Researcher: The target is an Immunity protein 63 domain-containing protein from Flavobacterium, or possibly one domain of it.

Target sequence: MQYIIRNRIDNEGKMYRVDIDFIPENLSLSAFFSQINLIYYPDFIIDIYSSSSTGYEYISLRMFSDIDWEDQLWIKSVMGRELCLGEIFLHHEFMGDNIISESLFDKILYDYSIKILDTYKEDNNLNNDYINWYQDENGKKNLHWKKDMIHSLSKLSQKIALEKK

Starting minibinder, 85 residues: GTVVKVYAYGKEAEVEFKDPVSDEQRSRAKRLLRSGAAFIVDLYDRGVGDAEEKIAAFIDWIARKLGVSPESVARALERVLEALQ

Modelled complex:
């Protein structure tokens, strides 16, 4: 599996999101990454570092190490088999379901997250809607977002290093 | 009813609920409608062949989560998309 991480550019030449394309094409996996909630992104990385199941709204992720028998029944019903050791089940309510190895997911997430961190800086040429990316729907800001991102990525990097033998 | 305003891409979308909604439900509505606008833009940017079916499913899903009509959700998202044009 190969992937390309890039910015999409609007008609005015401004960046308005980070995106990922898979080869071979996997639209549900692409949507899973492109729709990670930016304000809660550092917390999402920490969940992945901890091998903890997580989710937000219409997207969920189940870790083999953190699932119960009801999760396995669900996974078997939609994927035709149970989740195995070292695997993650990804559910997108509208784009479909995937099983992927945890080590591969962690590497992709790290690369994507580096692009996210590089993109969402105050001085970048962003579409105005993305200038408030560390602000929730009610206007509450995470003023430590960049610090939290750097910290969480350091943790994820440690996990990835351990996953290499 | 209650009007909820959603800002996306520098524009505003409105959803009218027949019944009063709590502050928590109002926050959820803003979040889900903002996510819905982003999802629709993503589908069009990718050129997904079944985009209309997926958008309809998403609209129905939001309507169920918020306890509002799919038509109210569709109108709100349509206003966001029109503002982007």
């Amino acid at each position: 599996m190969q992937y390309i991480i890039r910015n999409r550019i609007d008609n005015e030449g401004k960046m308005y999101r980070v995106d990922i394309d898979f080869i071979p094409e996997n639209l549900s996996l692409s949507a899973f990454f492109s729709q990670i909630n930016l304000i809660y992104y550092p917390d999402f990385i920490i969940d992945i570092y901890s091998s903890s199941s997580t989710g937000y709204e219409y997207i969920s992720l189940r870790m083999f190490s953190d699932i119960d028998w009801e999760d396995q029944l669900w996974i078997k019903s939609v994927m035709g088999r149970e989740l195995c050791l070292g695997e993650i089940f990804l559910h997108h309510e509208f784009m479909g379901d995937n099983i992927i190895s945890e080590s591969l997911f962690d590497k992709i997430l790290y690369d994507y997250s580096i692009k996210i961190l590089d993109t969402y800086k105050e001085d970048n040429n962003l579409n105005n809607d993305y200038i408030n990316w560390y602000q929730d729907e009610n206007g509450k800001k995470n003023l430590h977002w960049k610090k939290d991102m750097i910290h969480s990525l350091s943790k994820l990097s440690q996990k990835i290093a351990l996953e290499k033998k | 009813g209650t009007v909820v305003k959603v800002y996306a891409y520098g524009k505003e979308a409105e959803v009218e609920f027949k019944d009063p909604v709590s502050d928590e439900q109002r926050s959820r509505a803003k979040r889900l409608l903002r996510s819905g606008a982003a999802f629709i833009v993503d589908l069009y940017d990718r050129g997904v062949g079944d985009a209309e079916e997926k958008i309809a499913a998403f609209i129905d899903w939001i309507a169920r989560k918020l306890g509002v009509s799919p038509e109210s959700v569709a109108r709100a998202l349509e206003r966001v998309l029109e503002a982007l044009q």

Where is the site?

Modeller: It spans the target's strand residues R8, Y16, R17, D19 and D21, a helical stretch around S34, a largely aromatic patch of Y58, H92, F94 and M95, and loops carrying E57 and E137. All structures and binding effects here are computed estimates that await experimental confirmation.

Researcher: Take residues as the binder's unless we call them the target's. The first trial is R34→W + A57→M. R34 grazes target N132 and Q135 to E137, and A57 rests on target F94. Is the variant expected to keep, gain or lose binding?

Modeller: Likely to lose a great deal, so the starting design remains the parent, the best so far. The variant cannot be placed reliably on the target, leaving no contacts to explain the loss.

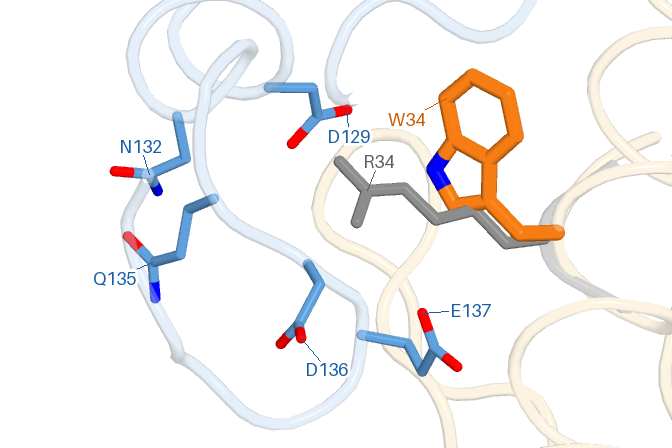
R34→W laid onto the parent's pose, with the old side chain gray, the new one orange, and target D129, N132 and Q135 to E137 blue. Here and below, any dashes link polar atoms that lie close in one sampled model; the description keeps to bonds found in a majority of the models.

Researcher: A8 has no stable contact, while A57 meets target F94. Would A8→Q + A57→E be preferred over the parent?

Modeller: No, neither is predicted to bind better, and the parent stays. E57 still lies against target F94, suggesting room for more than alanine.

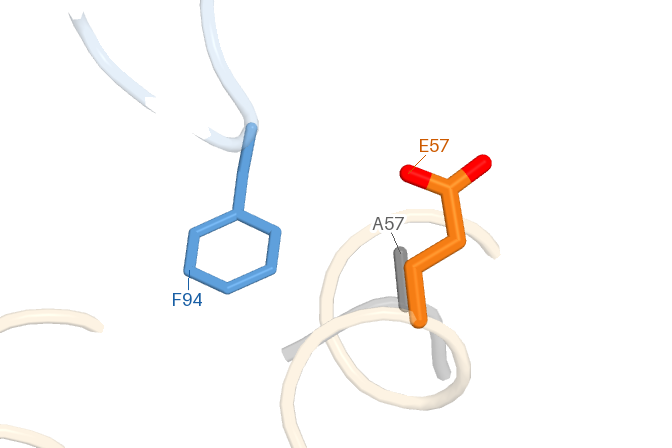
A57→E with target F94.

Researcher: V15 and A38 make no lasting contact, and R28 brushes target E57. Does V15→L + R28→H + A38→I weaken binding?

Modeller: No, predicted binding is stronger, and this becomes the parent. I38 packs against target Q35, and R34 gains a hydrogen bond to the target's D136 backbone. L15 and H28 add no contacts, so isoleucine's extra reach may be what helps, though it is not tested alone.

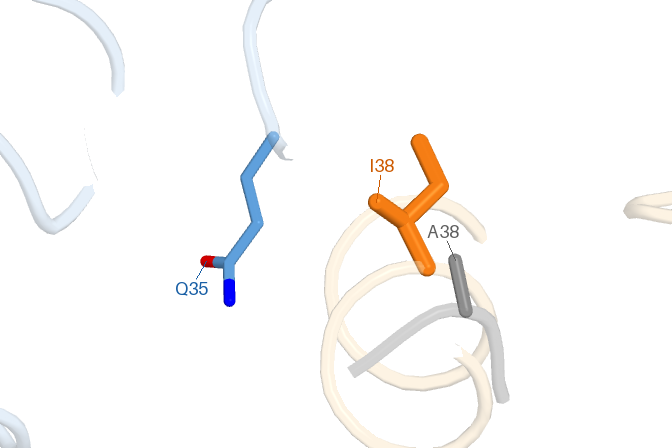
A38→I with target Q35.

Researcher: L32 lies against target E57, and A57 against target F94. What is expected of L32→E + A57→G?

Modeller: Likely to lose binding, so both are dropped. E32 puts a negative charge beside target E57, and G57 hardly reaches target F94. Repulsion, lost packing and glycine's tendency to loosen helices could each contribute.

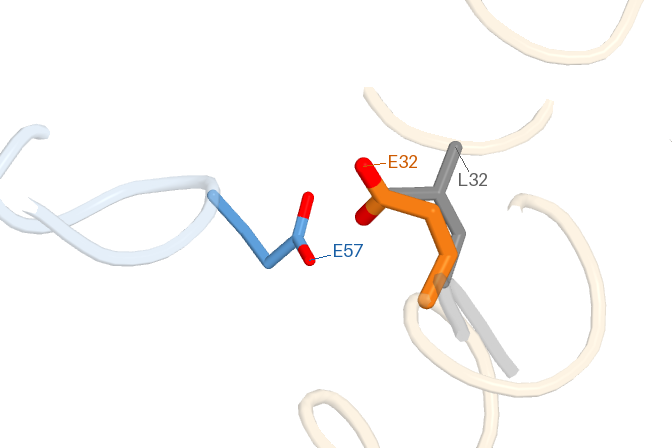
L32→E with target E57.

Researcher: G36, in the first helix, has no stable contact. Would G36→A be preferred?

Modeller: Yes, it is predicted to bind better and is carried forward. A36 makes no steady contact in this variant either, so contacts don't explain the gain. Alanine may stabilize the helix that presents much of the interface.

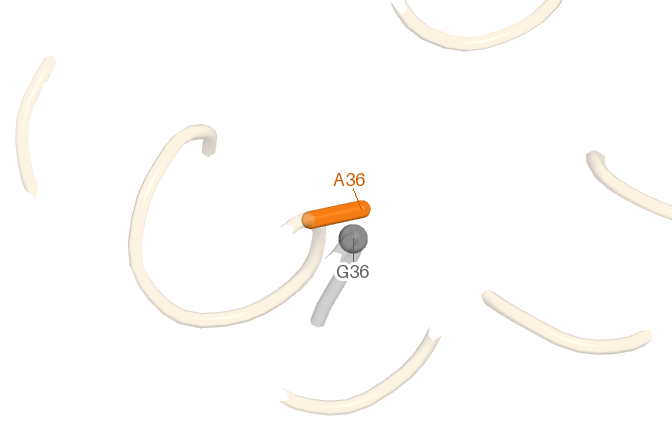
G36→A, with the old binder laid onto the new pose and no target residue close enough to draw.

Researcher: L84, in the third helix, rests on target Y16. Does L84→E make a weaker binder?

Modeller: No, modelled binding is about unchanged, and the parent stays. E84 loses that contact, while F39 and D42 gain packing on target Q35 and R17 respectively. The leucine contact seems dispensable.

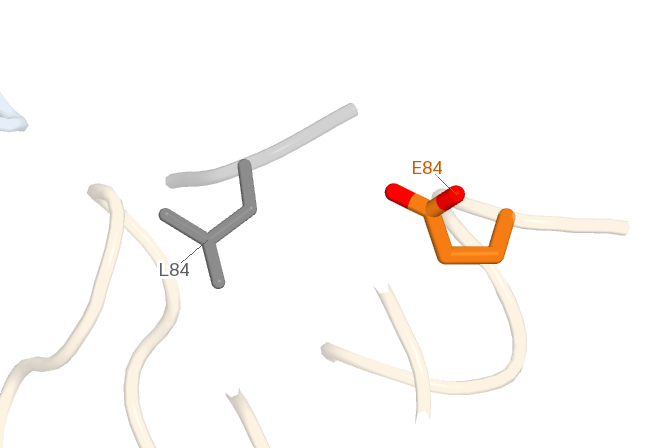
L84→E, with the old binder laid onto the new pose and no target residue within drawing range.

Researcher: D45 forms a salt bridge with target R8, V48 skims target L27, and F58 packs against target Y58 and F94. Should D45→Y + V48→I + F58→W keep, gain or lose binding?

Modeller: A large loss is predicted, so none is kept. Y45 lies on target R8 and hydrogen-bonds to target R6, I48 packs against target L27, and W58 adds target H92. Those contacts may not repay losing the salt bridge or accommodating a bulkier ring.

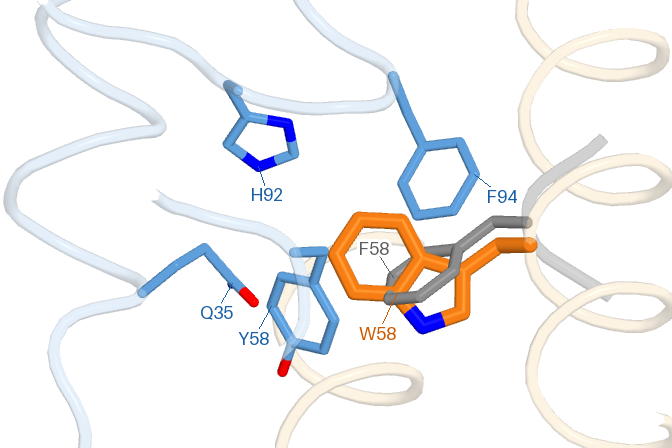
F58→W with target Q35, Y58, H92 and F94.

Researcher: In the second helix, K54 hydrogen-bonds to the target's F94 backbone and lies along target M95, while A57 meets target F94. Would K54→I + A57→F be preferred?

Modeller: No, the parent is predicted to bind far better and stays. Both new side chains only graze that patch. Isoleucine cannot supply lysine's hydrogen bond, and phenylalanine may fit poorly, but their effects aren't separated.

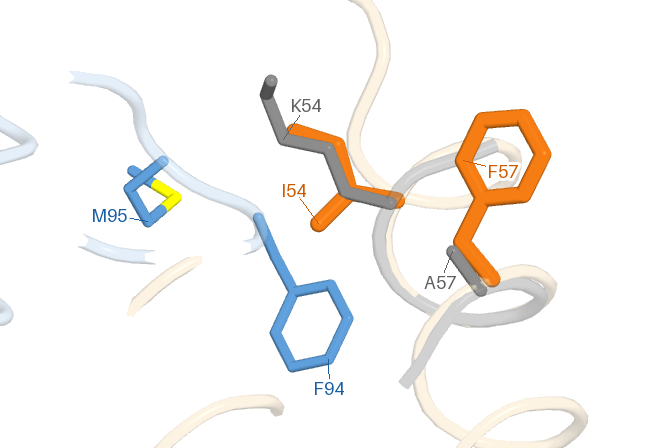
K54→I + A57→F with target F94 and M95.

Researcher: Loop residue Y9 touches target Y16, and its backbone hydrogen-bonds to target D129. Does Y9→F weaken binding?

Modeller: No, computed binding is much the same, so Y9 stays. F9 keeps both contacts and adds a backbone hydrogen bond to target N127. The hydroxyl appears unnecessary.

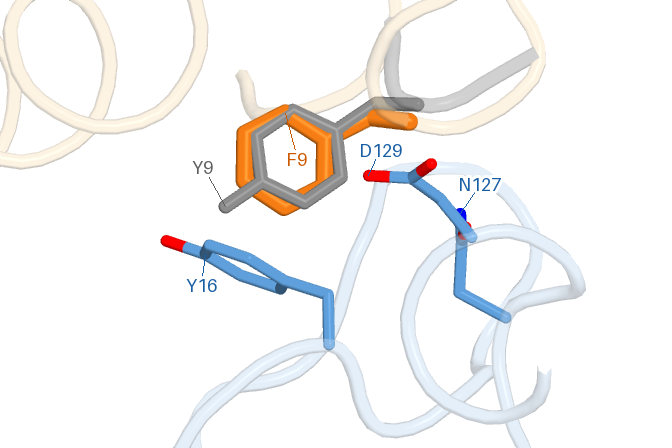
Y9→F with target Y16, N127 and D129.

Researcher: Y9→M + F58→W replaces that tyrosine and the ring against target Y58 and F94. Is binding expected to hold, rise or fall?

Modeller: Likely to fall sharply, and the parent stands. M9 loses target Y16, W58 trades target Y58 for H92, and F39 comes off target F94. Both W58 variants fare badly, suggesting that tryptophan crowds this patch, although neither isolates it.

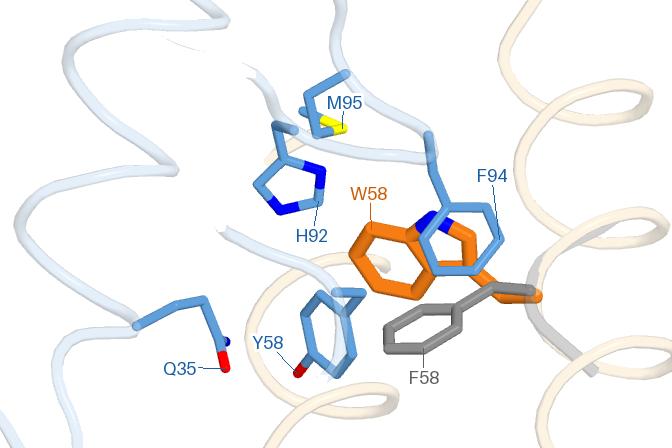
F58→W with target Q35, Y58, H92, F94 and M95.

Researcher: A51→K + F58→M changes that same ring, plus a second-helix residue without stable contacts. Would it be preferred?

Modeller: Yes, it is predicted to bind better and becomes the parent. M58 retains target Y58 and F94, and K51 has no steady partner. New hydrogen bonds join S27 to target N138 and the L32 backbone to target Y58, though A57 and W61 lose some packing. Flexible methionine may let the helices settle better, but K51 could also contribute.

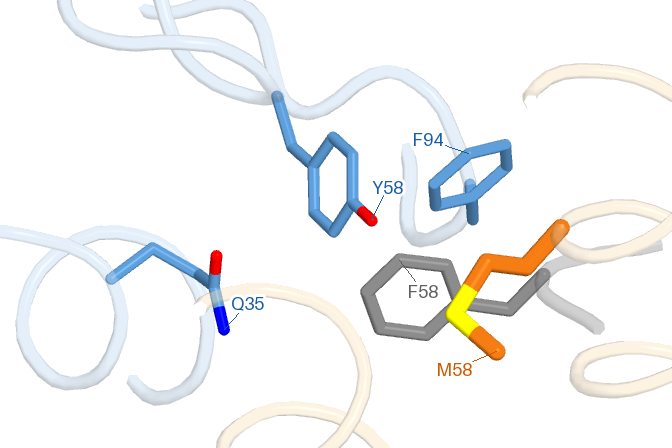
F58→M with target Q35, Y58 and F94.

Researcher: Y9 now grazes target Y16 and D129. D42 pairs with target R17 and hydrogen-bonds to target S34, close to the target's acidic D19. W61 covers target Y58, E93 and F94. Does Y9→N + D42→F + W61→Y weaken binding?

Modeller: No, it is predicted to be about level, and the parent stays. N9 remains peripheral, F42 rests on target S30 and A31, and Y61 keeps the packing while hydrogen-bonding to the target's E57 backbone instead of E93. New packing and less repulsion may offset the lost salt bridge.

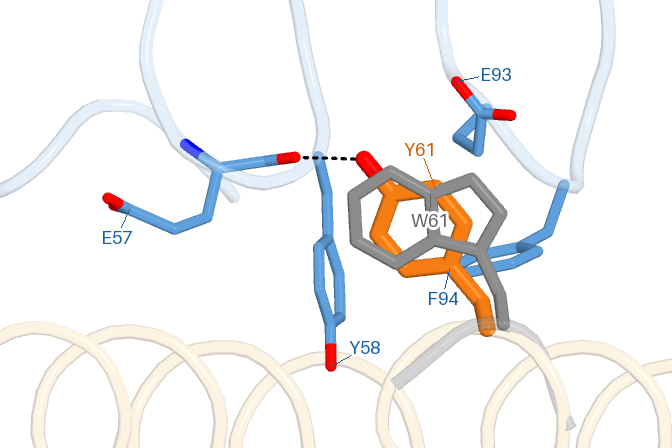
W61→Y with target E57, Y58, E93 and F94.

Researcher: Neither Y7, in the first strand, nor A37 has a steady contact. Should Y7→R + A37→V keep, gain or lose binding?

Modeller: Likely to keep it, without displacing the parent. R7 forms a salt bridge with target D129, and V37 finds no partner. The charge pair may barely repay the cost of shedding water.

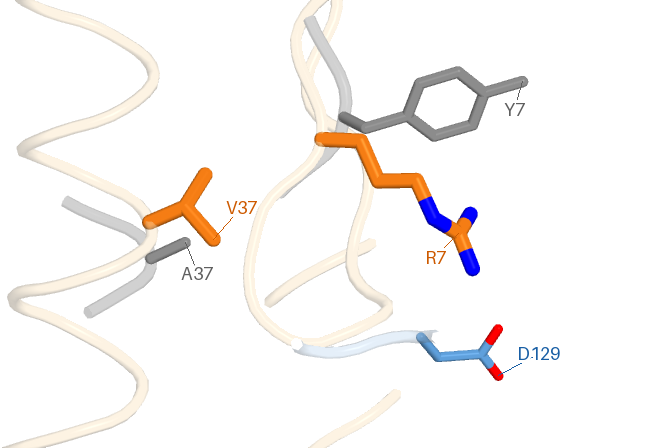
Y7→R + A37→V with target D129.

Researcher: F39 sits on target H92, F94 and M95. D45 packs against target R8, hydrogen-bonds to target Y16 and pairs with target R17. I62 brushes target Y58. Would F39→V + D45→R + I62→M be preferred?

Modeller: No, the parent is expected to bind better and remains. The pose shifts, V39 retains only target M95, and M62 stays marginal. R45 bridges to target D19 and D21 but sits near the target's positive R8 and R17. Lost aromatic packing and repulsion are both plausible causes.

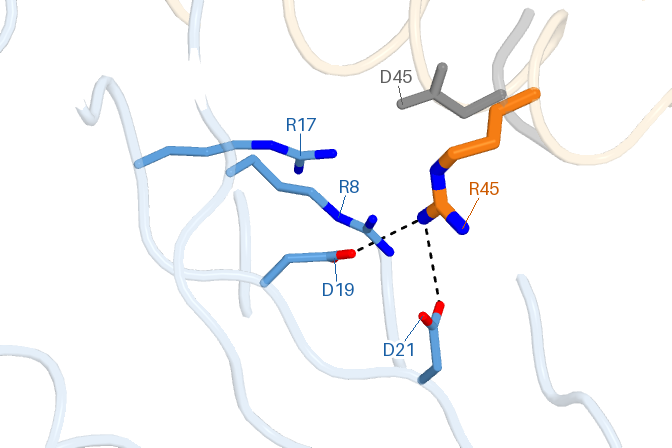
D45→R with target R8, R17, D19 and D21, the old binder laid onto the new pose.

Researcher: P70, in the third helix, has no stable contact. Does P70→R make a weaker binder?

Modeller: No, predicted binding is essentially unchanged, and P70 stays. Arginine finds no partner either, probably because the position lies outside the interface.

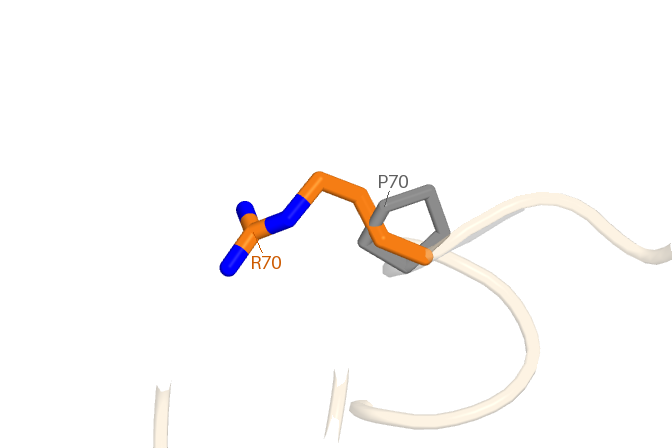
P70→R, with no target residue near enough to draw.

Researcher: I38 now only skims target S34 and Q35. What is expected of I38→Y?

Modeller: Likely to keep binding, so the parent is unchanged. Y38 also reaches target N37 and L38, but all its contacts are glancing, apparently too light to matter.

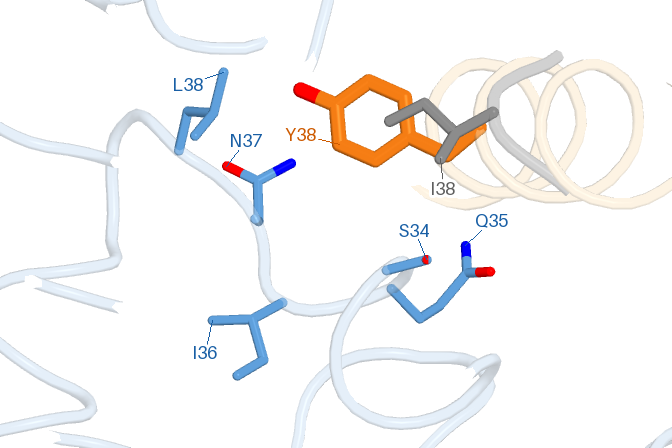
I38→Y with target S34 through L38.

Researcher: G10 grazes target D129, S35 contacts target Q35 and Y58, and D45 engages target R8, Y16 and R17. Would G10→F + S35→N + D45→T be preferred?

Modeller: No, the parent is predicted to bind far better and is retained. F10 has no steady contact, N35 keeps target Y58 but loses its backbone hydrogen bond to target Q35, and T45 is left hydrogen-bonding to target R17. Removing the acid may be costly, though the other mutations could matter too.

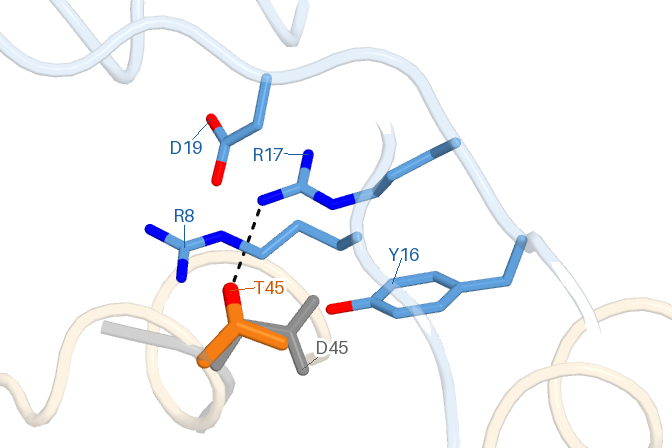
D45→T with target R8, Y16, R17 and D19.

Researcher: R46 forms salt bridges with target D19 and D21 and hydrogen bonds with target S30 and S34. M58 lies on target Y58 and F94. Does R46→Y + M58→F weaken binding?

Modeller: Yes, predicted binding is weaker, and neither is kept. Y46 hydrogen-bonds to target D21 and rests on target E25 and L27, but the salt bridges are gone. F58 touches the same residues as methionine. Losing the charge, undoing the methionine, or both may be responsible.

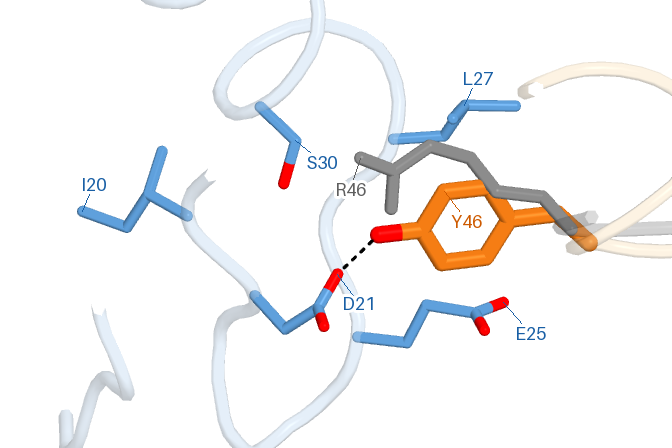
R46→Y with target I20, D21, E25, L27 and S30, the old binder laid onto the new pose.

Researcher: Which design is best overall?

Modeller: The one carrying V15→L + R28→H + G36→A + A38→I + A51→K + F58→M. It is predicted to bind far better than the start, with a confidently modelled interface.

Final sequence: GTVVKVYAYGKEAELEFKDPVSDEQRSHAKRLLRSAAIFIVDLYDRGVGDKEEKIAAMIDWIARKLGVSPESVARALERVLEALQ

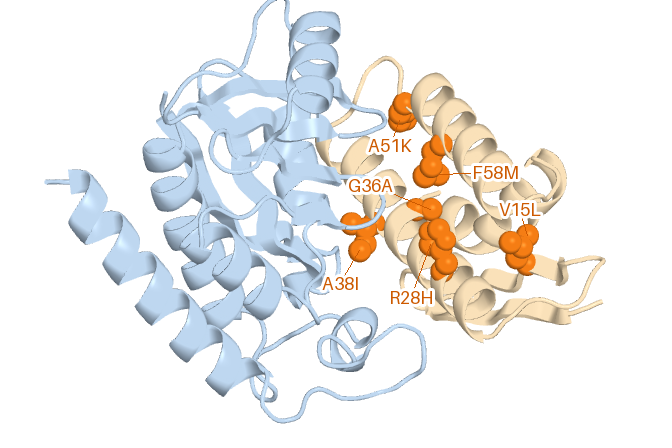
The final complex, with the target pale blue, the binder pale orange and side chains that differ from the start as orange spheres.

Researcher: What does this target want from a binder?

Modeller: The predictions favor a first helix with matched charges: acidic D45 by target R8, Y16 and R17, and basic R46 by target D19 and D21. R31 also pairs with target E57 and E137, though it is never varied. Within that helix, alanine is favored over glycine at 36, the only gain traced to a single mutation.

Against target Y58, H92, F94 and M95, they favor aromatic F39, flexible M58, tryptophan or tyrosine at 61, and K54 for its hydrogen bond to the target's backbone.

They argue against tryptophan at 34 or 58, an acid at 32, and replacing F39, D45, R46 or K54, although each warning comes from combined mutations. Extra peripheral contacts, such as those of R7 or Y38, bring no predicted gain.